# Side-chain variants of a minibinder against a Bacillales oxidase-domain protein

A loop tryptophan, the only one in the chain, marks the binding site on the target, a pyridoxamine 5'-phosphate oxidase N-terminal domain-containing protein from Bacillales. The site also takes in polar loops, strand residues and a partly hydrophobic helix.

Target sequence: MSEVVTQLSDSLYSLLQSETYVLLNTVDQESGGPTSSAISWVYAVDPSKLRLALDHRSRLVGNLKANPRATVTVFGQDTIYAINGRASVVQDPLDGVPFNMCCFDIQIDAVRNALFYGAQLVSPPEYAKVYDQRAADMLDRQVFEAMKKA

Starting 94-residue minibinder: RQETLEKLKNVAFKVIKDPNQRKAFVKAFKKLADKIEKDIDKPEEKEKIKDLVAQAFIYAFGPAVENQDLTPEEQRYFKESERLKKKLDKLIDQ

A model of the two together, with the target as the first chain:
Amino acid sequence: MSEVVTQLSDSLYSLLQSETYVLLNTVDQESGGPTSSAISWVYAVDPSKLRLALDHRSRLVGNLKANPRATVTVFGQDTIYAINGRASVVQDPLDGVPFNMCCFDIQIDAVRNALFYGAQLVSPPEYAKVYDQRAADMLDRQVFEAMKKA
Amino acid sequence: RQETLEKLKNVAFKVIKDPNQRKAFVKAFKKLADKIEKDIDKPEEKEKIKDLVAQAFIYAFGPAVENQDLTPEEQRYFKESERLKKKLDKLIDQ
């Protein structure tokens, strides 16, 4: 009988302490099927809980409110993690920013290695922001500070 | 420079729906316009002017930069605002 891992390892927790992009997988409220969206305003509150913030206009907000089941896919240095959990609203709207954002916690109920046996990531995917870096840094700082106070 | 500023303001007003966000944008935009008028010819002030441009930009669009579900109209305004911001930054660097 295998045991379910319900906490982030130290390395995965550390990875989620700085901005990184992840895939947020939700149940689409229109089709009932799975969807994938990349987000970056996410961090680990503790080894069993993630926090994220989304534009209130995003379909992801409606999806999580209609069905709280979610998977966060994280590309690590040599493997892929699937973090399963259940979402709940922490603040809607998120205080501390002049924007309408919804802030969720995800209570982790499973952490799995999502890469098949016999493979190792050689290079995790990278992305770059294509709008002004000064604006990007300023916005990220405000959003993460607001989430940490929520 | 003034023409680019006015265009950026007009695009932002078409995108911002939230009254609090609009109020923050108006305040940030006025600060930017005043700073440009006062200090645009002072090389040591250019980084501060660029900070104010960035502040106005994020109050105009904020979380929209991480939203995949923008309407075609919102996407068009985002693209135009990005073009105008780049133009303004270049003019500041002159």
């Amino acid at each position: 009988m295998s045991e379910v891992v319900t906490q982030l390892s130290d390395s995965l927790y550390s990875l989620l302490q700085s901005e990184t992009y992840v895939l947020l997988n939700t149940v689409d409220q229109e089709s009932g099927g799975p969807t994938s969206s990349a987000i970056s305003w996410v961090y680990a509150v503790d080894p069993s809980k993630l926090r994220l913030a989304l534009d209130h206009r995003s379909r992801l907000v409606g999806n999580l409110k209609a069905n709280p089941r979610a998977t966060v896919t994280v590309f690590g240095q040599d493997t892929i993690y699937a973090i399963n959990g259940r979402a709940s609203v922490v603040q809607d709207p998120l205080d501390g920013v002049p924007f309408n954002m919804c802030c969720f916690d995800i209570q982790i109920d499973a952490v799995r290695n999502a890469l098949f046996y016999g493979a190792q990531l050689v290079s995790p995917p990278e992305y770059a922001k294509v709008y002004d870096q000064r604006a990007a840094d300023m916005l990220d700082r405000q959003v993460f500070e607001a989430m940490k106070k929520a | 420079r003034q023409e680019t500023l006015e265009k950026l303001k007009n695009v932002a007003f078409k995108v911002i729906k939230d009254p609090n966000q609009r109020k923050a944008f108006v305040k940030a935009f006025k600060k930017l316009a005043d700073k440009i008028e006062k200090d645009i010819d002072k090389p040591e002030e250019k980084e501060k002017i660029k900070d104010l441009v960035a502040q106005a930009f994020i109050y105009a669009f904020g979380p929209a930069v991480e939203n995949q579900d923008l309407t075609p109209e919102e996407q068009r305004y985002f693209k135009e605002s990005e073009r105008l911001k780049k133009k303004l930054d270049k003019l500041i660097d002159q």

All structures and changes in binding described here are predicted, not measured. Each design is made from and compared with the template, the best binder up to that point. Mutations always refer to the binder.

## p.Leu70Tyr

The predicted binding call for p.Leu70Tyr is no change. Binder Leu70, in a loop, only grazes target Arg57, and tyrosine finds no lasting partner. The position appears too peripheral for an added ring and hydroxyl to matter, and leucine stays.

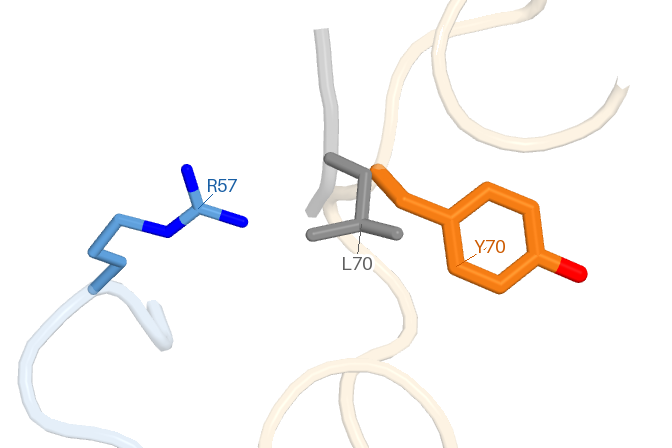
p.Leu70Tyr beside target Arg57, with the old side chain gray, the new one orange and the target residue blue. The close-ups each come from a single predicted structure, whose polar contacts are dashed; only those that persist from model to model count as bonds in the text.

## p.Gln21Met

The modelled affinity of the p.Gln21Met variant seems about the same as the template's. Gln21 on binder helix 2 rests against target Phe99, whereas methionine merely brushes target Pro98. Binder Glu47 also loses its backbone hydrogen bond to target Arg134, with little apparent cost. The mutation is not kept.

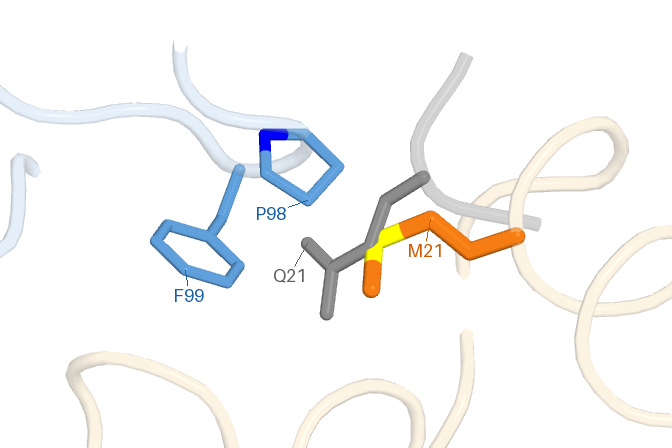
p.Gln21Met with target Pro98 and Phe99.

## p.Glu82Ser

With the template as the baseline, p.Glu82Ser keeps predicted affinity roughly level. Glu82 on binder helix 4 lies against target Tyr131, and the shorter serine has no stable contact, suggesting that this packing contributes little. The starting design remains the template.

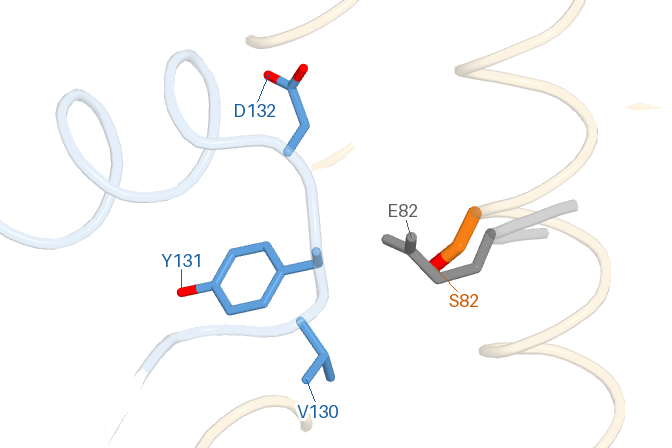
p.Glu82Ser with target Val130, Tyr131 and Asp132.

## p.Phe57Trp

Carrying p.Phe57Trp, the binder is predicted to form a stronger interaction than the template does. Phe57 on binder helix 3 contacts target Ala135; tryptophan keeps that contact and also reaches target Tyr131. The larger indole probably covers more of this nonpolar surface.

Elsewhere, binder Asp69 gains a salt bridge to target Arg59, while binder Pro63 and Glu82 lose their packing against target Met101 and Tyr131, respectively. This design becomes the template.

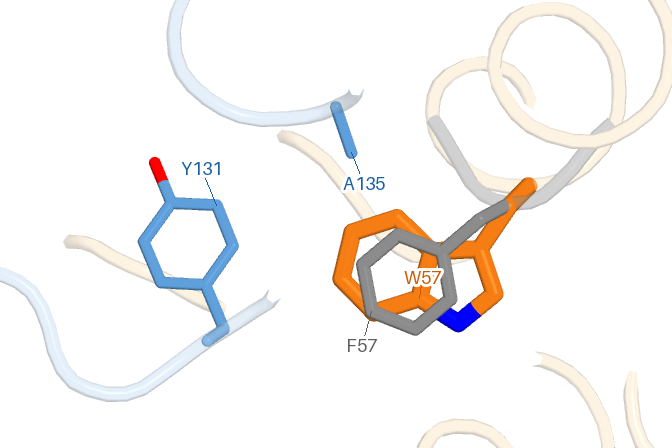
p.Phe57Trp with target Tyr131 and Ala135.

## p.Asn67Leu

Computed target engagement is greatly reduced by p.Asn67Leu. In the template, the binder's loop residue Asn67 hydrogen-bonds to target Asp55 and sits against both it and target Ser58. The variant cannot be placed reliably on the target, so its contacts are unknown. A branched, wholly nonpolar side chain may be a poor fit for these polar surroundings, and asparagine is retained.

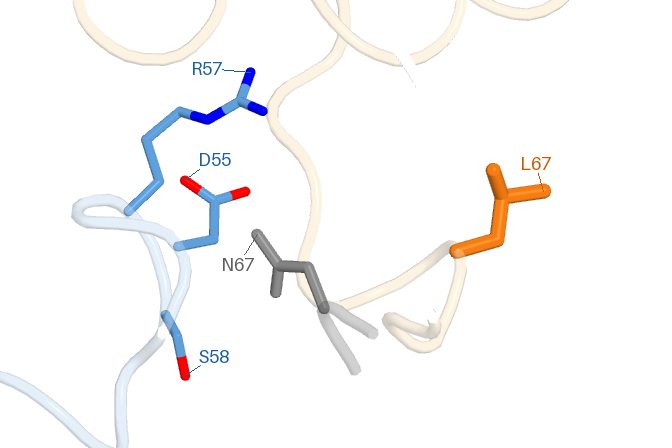
p.Asn67Leu, overlaid on the template's pose, with target Asp55, Arg57 and Ser58.

## p.Ile58Asn

Relative to the template, p.Ile58Asn makes the predicted interaction weaker. Ile58 on binder helix 3 nestles among target Ala135, Met138 and Leu139. Asparagine holds only Ala135, adding a hydrogen bond to its backbone. Binder Ala24 also parts from target Pro98, and binder Gln55 from target Met138 and Gln142. The new bond apparently cannot repay the lost hydrophobic packing, so isoleucine stays.

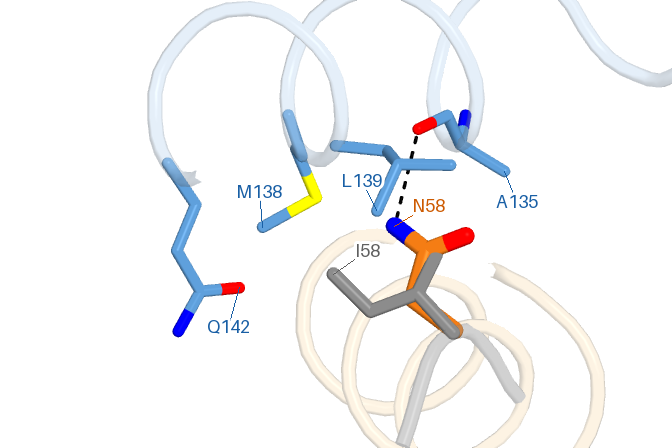
p.Ile58Asn with target Ala135, Met138, Leu139 and Gln142.

## p.Ala64Leu

The computed binding call for p.Ala64Leu is a gain. Ala64 on binder helix 3 skims target Asp55 and Arg57, and leucine skims only Arg57. Binder Glu82 regains its packing against target Tyr131, although that contact seemed dispensable earlier. The contacts do not readily explain the gain. Leu64 joins Trp57 in the template.

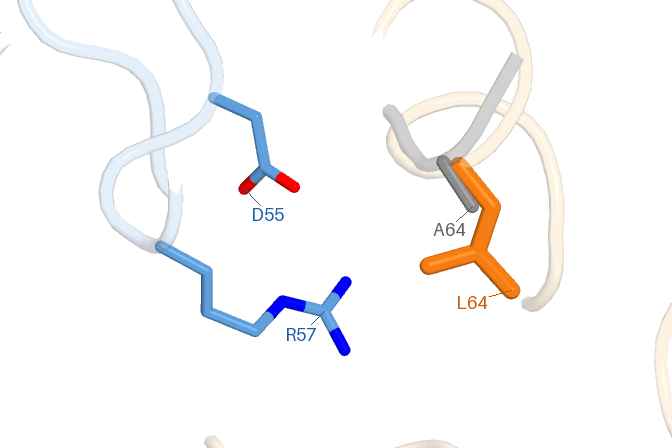
p.Ala64Leu with target Asp55 and Arg57.

## p.Glu66Met

The expected affinity of the p.Glu66Met variant is lower than the template's. Glu66 on binder helix 3 lies along target Ile39, Ser40 and Trp41, hydrogen-bonding to the backbone and side chain of Ser40. Methionine retains only the Trp41 contact, and binder Val65, Asp69 and Glu82 lose packing against target Trp41, Arg59 and Tyr131, respectively. The thioether probably cannot replace the polar group that anchors this segment. The template is unchanged.

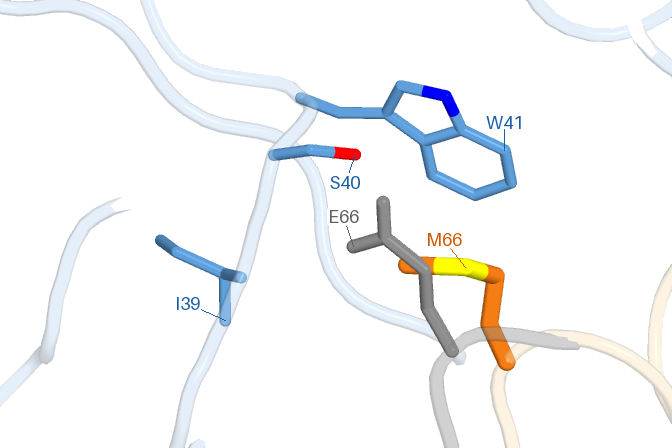
p.Glu66Met with target Ile39, Ser40 and Trp41.

## p.Ile58Phe

Against the template baseline, p.Ile58Phe lowers modelled affinity. The ring keeps isoleucine's contacts with target Met138 and Leu139 but trades target Ala135 for Gln142. Binder Ala54 loses its packing against Met138, and binder Gln55 its hydrogen bond to Gln142. Taken with the asparagine result, this suggests that the patch selects for shape as well as hydrophobicity. Isoleucine again stays.

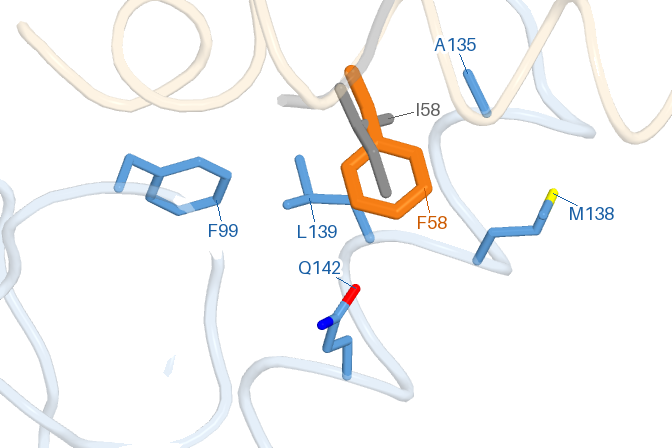
p.Ile58Phe with target Phe99, Ala135, Met138, Leu139 and Gln142.

## p.Gln55Phe

With p.Gln55Phe, the binder forms a weaker predicted interaction than the template. Gln55 on binder helix 3 leans on target Met138 and hydrogen-bonds to target Gln142; phenylalanine preserves only the packing. Binder Asp51 and Glu82 gain contacts with target Met138 and Asp132, respectively, while binder Asp69 stops packing against target Arg59. The missing amide hydrogen bond is a plausible cause, and the mutation is dropped.

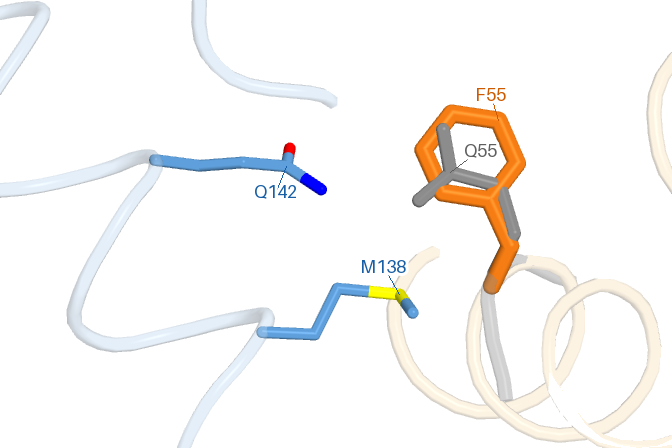
p.Gln55Phe with target Met138 and Gln142.

## p.Phe78Leu

Modelled target engagement with p.Phe78Leu is comparable to the template's. Phe78 on binder helix 4 makes only glancing contact with target Tyr131, and leucine makes none that persists. The ring seems to add little to the interface, and the template stands.

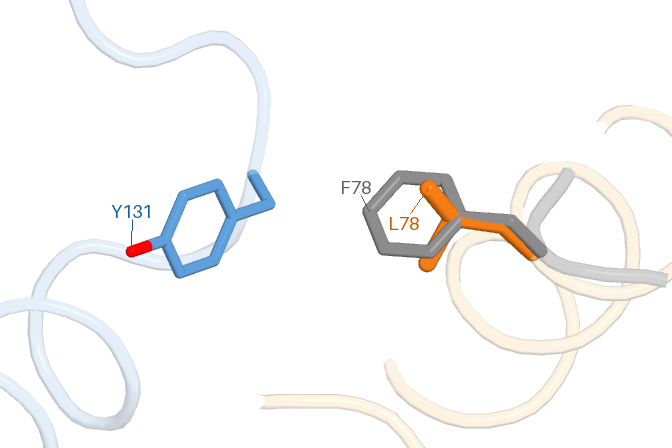
p.Phe78Leu with target Tyr131.

## p.Tyr59Thr

Relative to the template, p.Tyr59Thr makes the computed interaction stronger. At this position on binder helix 3, tyrosine and threonine both meet target Pro98. Binder Asp51 gains packing against target Met138, while binder Glu82 loses it against target Tyr131. A smaller side chain may let the helix settle more comfortably, though the unchanged Pro98 contact offers no explanation by itself. Thr59 is carried forward with Trp57 and Leu64.

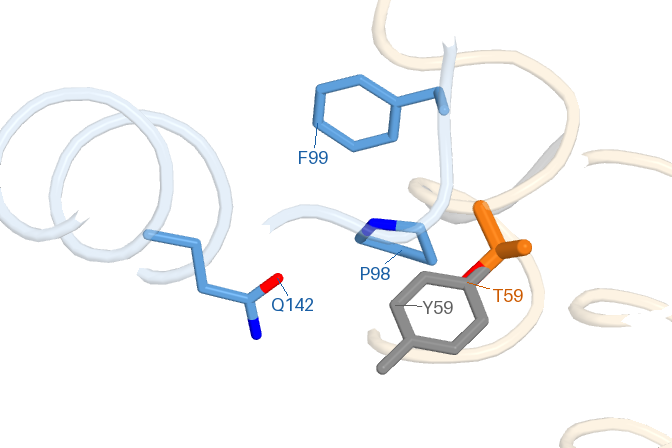
p.Tyr59Thr with target Pro98, Phe99 and Gln142.

## p.Asn67His

The predicted binding call for p.Asn67His is no change. Histidine gives up the loop's hydrogen bond to target Asp55 and only lightly touches target Asp55, Arg57 and Ser58. Binder Gln68 loses a hydrogen bond to target Ser37, and binder Asp69 its packing against target Arg59. The Asp55 bond therefore looks dispensable, and leucine's penalty more likely reflects its nonpolar character or shape. The template keeps asparagine.

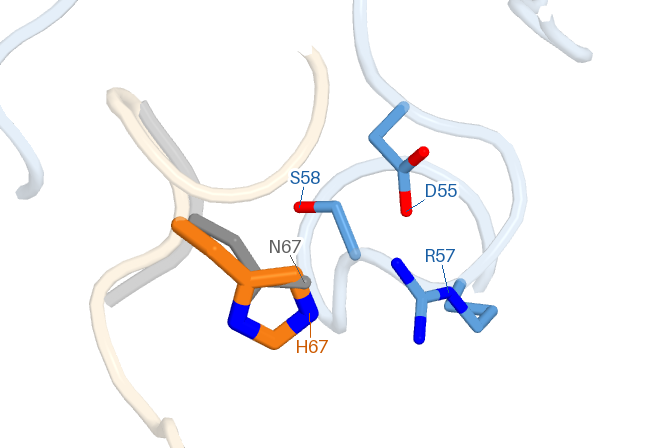
p.Asn67His with target Asp55, Arg57 and Ser58.

## p.Glu66Gln

The computed affinity of the p.Glu66Gln variant appears to match the template's. Glutamine no longer packs against target Ile39, but keeps the hydrogen bonds to target Ser40 and the packing against Ser40 and Trp41. Set beside methionine, it suggests that hydrogen bonding matters more here than negative charge. Glutamate is retained.

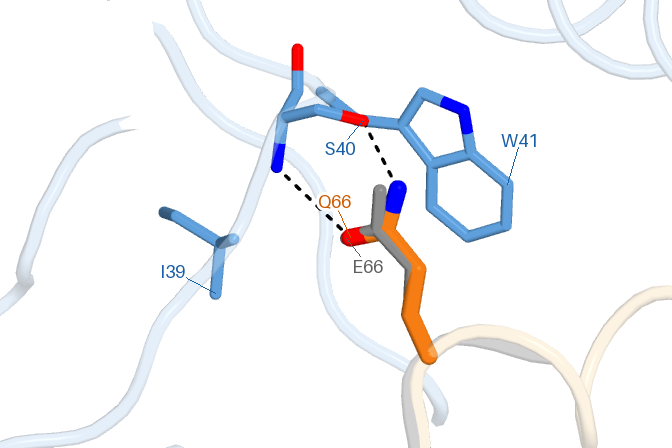
p.Glu66Gln with target Ile39, Ser40 and Trp41.

## p.Glu47Asp

With the template as the baseline, p.Glu47Asp leaves expected affinity about level. Like Glu47 on binder helix 3, aspartate forms a salt bridge and a backbone hydrogen bond with target Arg134. The flexible arginine presumably accommodates the shorter acid. The mutation is not carried forward.

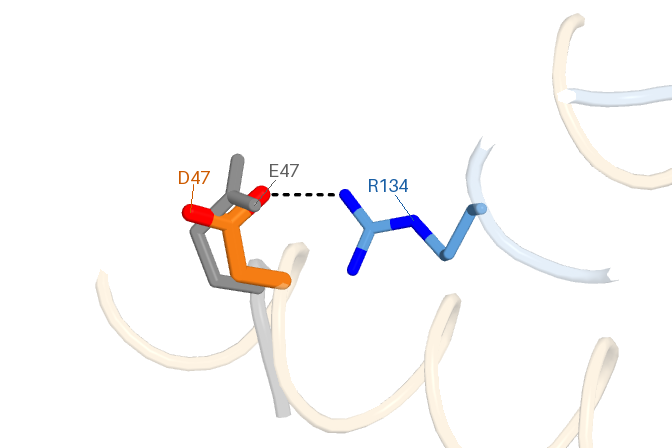
p.Glu47Asp with target Arg134.

## p.Phe57Trp + p.Tyr59Thr + p.Ala64Leu

The best-ranked design of the series carries p.Phe57Trp + p.Tyr59Thr + p.Ala64Leu, all on helix 3. Its predicted binding is far better than that of the starting design.

Final sequence: RQETLEKLKNVAFKVIKDPNQRKAFVKAFKKLADKIEKDIDKPEEKEKIKDLVAQAWITAFGPLVENQDLTPEEQRYFKESERLKKKLDKLIDQ

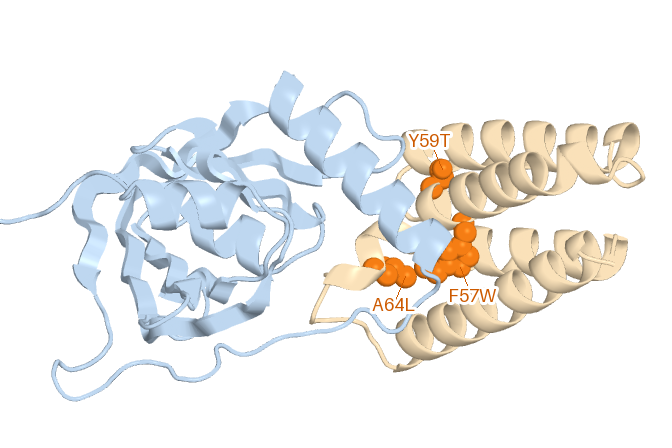
The final complex, with the target pale blue, the binder pale orange and the side chains that differ from the start as orange spheres.

## What the predictions favor against this target

The predictions favor a binder whose helix 3 fits closely against the target helix bearing Ala135, Met138 and Leu139. Binder position 58 does best with the branched aliphatic isoleucine, position 57 with a large aromatic that reaches target Tyr131, and position 55 with an amide that can hydrogen-bond to target Gln142. Threonine is preferred to tyrosine at binder position 59, and leucine to alanine at 64, for less certain reasons.

The target's polar loops call for polar partners. Glutamate or glutamine suits binder position 66, facing target Ser40 and Trp41, and asparagine or histidine suits position 67, near target Asp55. Either acid at binder position 47 pairs with target Arg134, while binder positions 21, 70, 78 and 82 are indifferent to the mutations tried.

The models disfavor asparagine or a bulky ring at binder position 58, and hydrophobic replacements for the polar side chains at 55, 66 and, most of all, 67.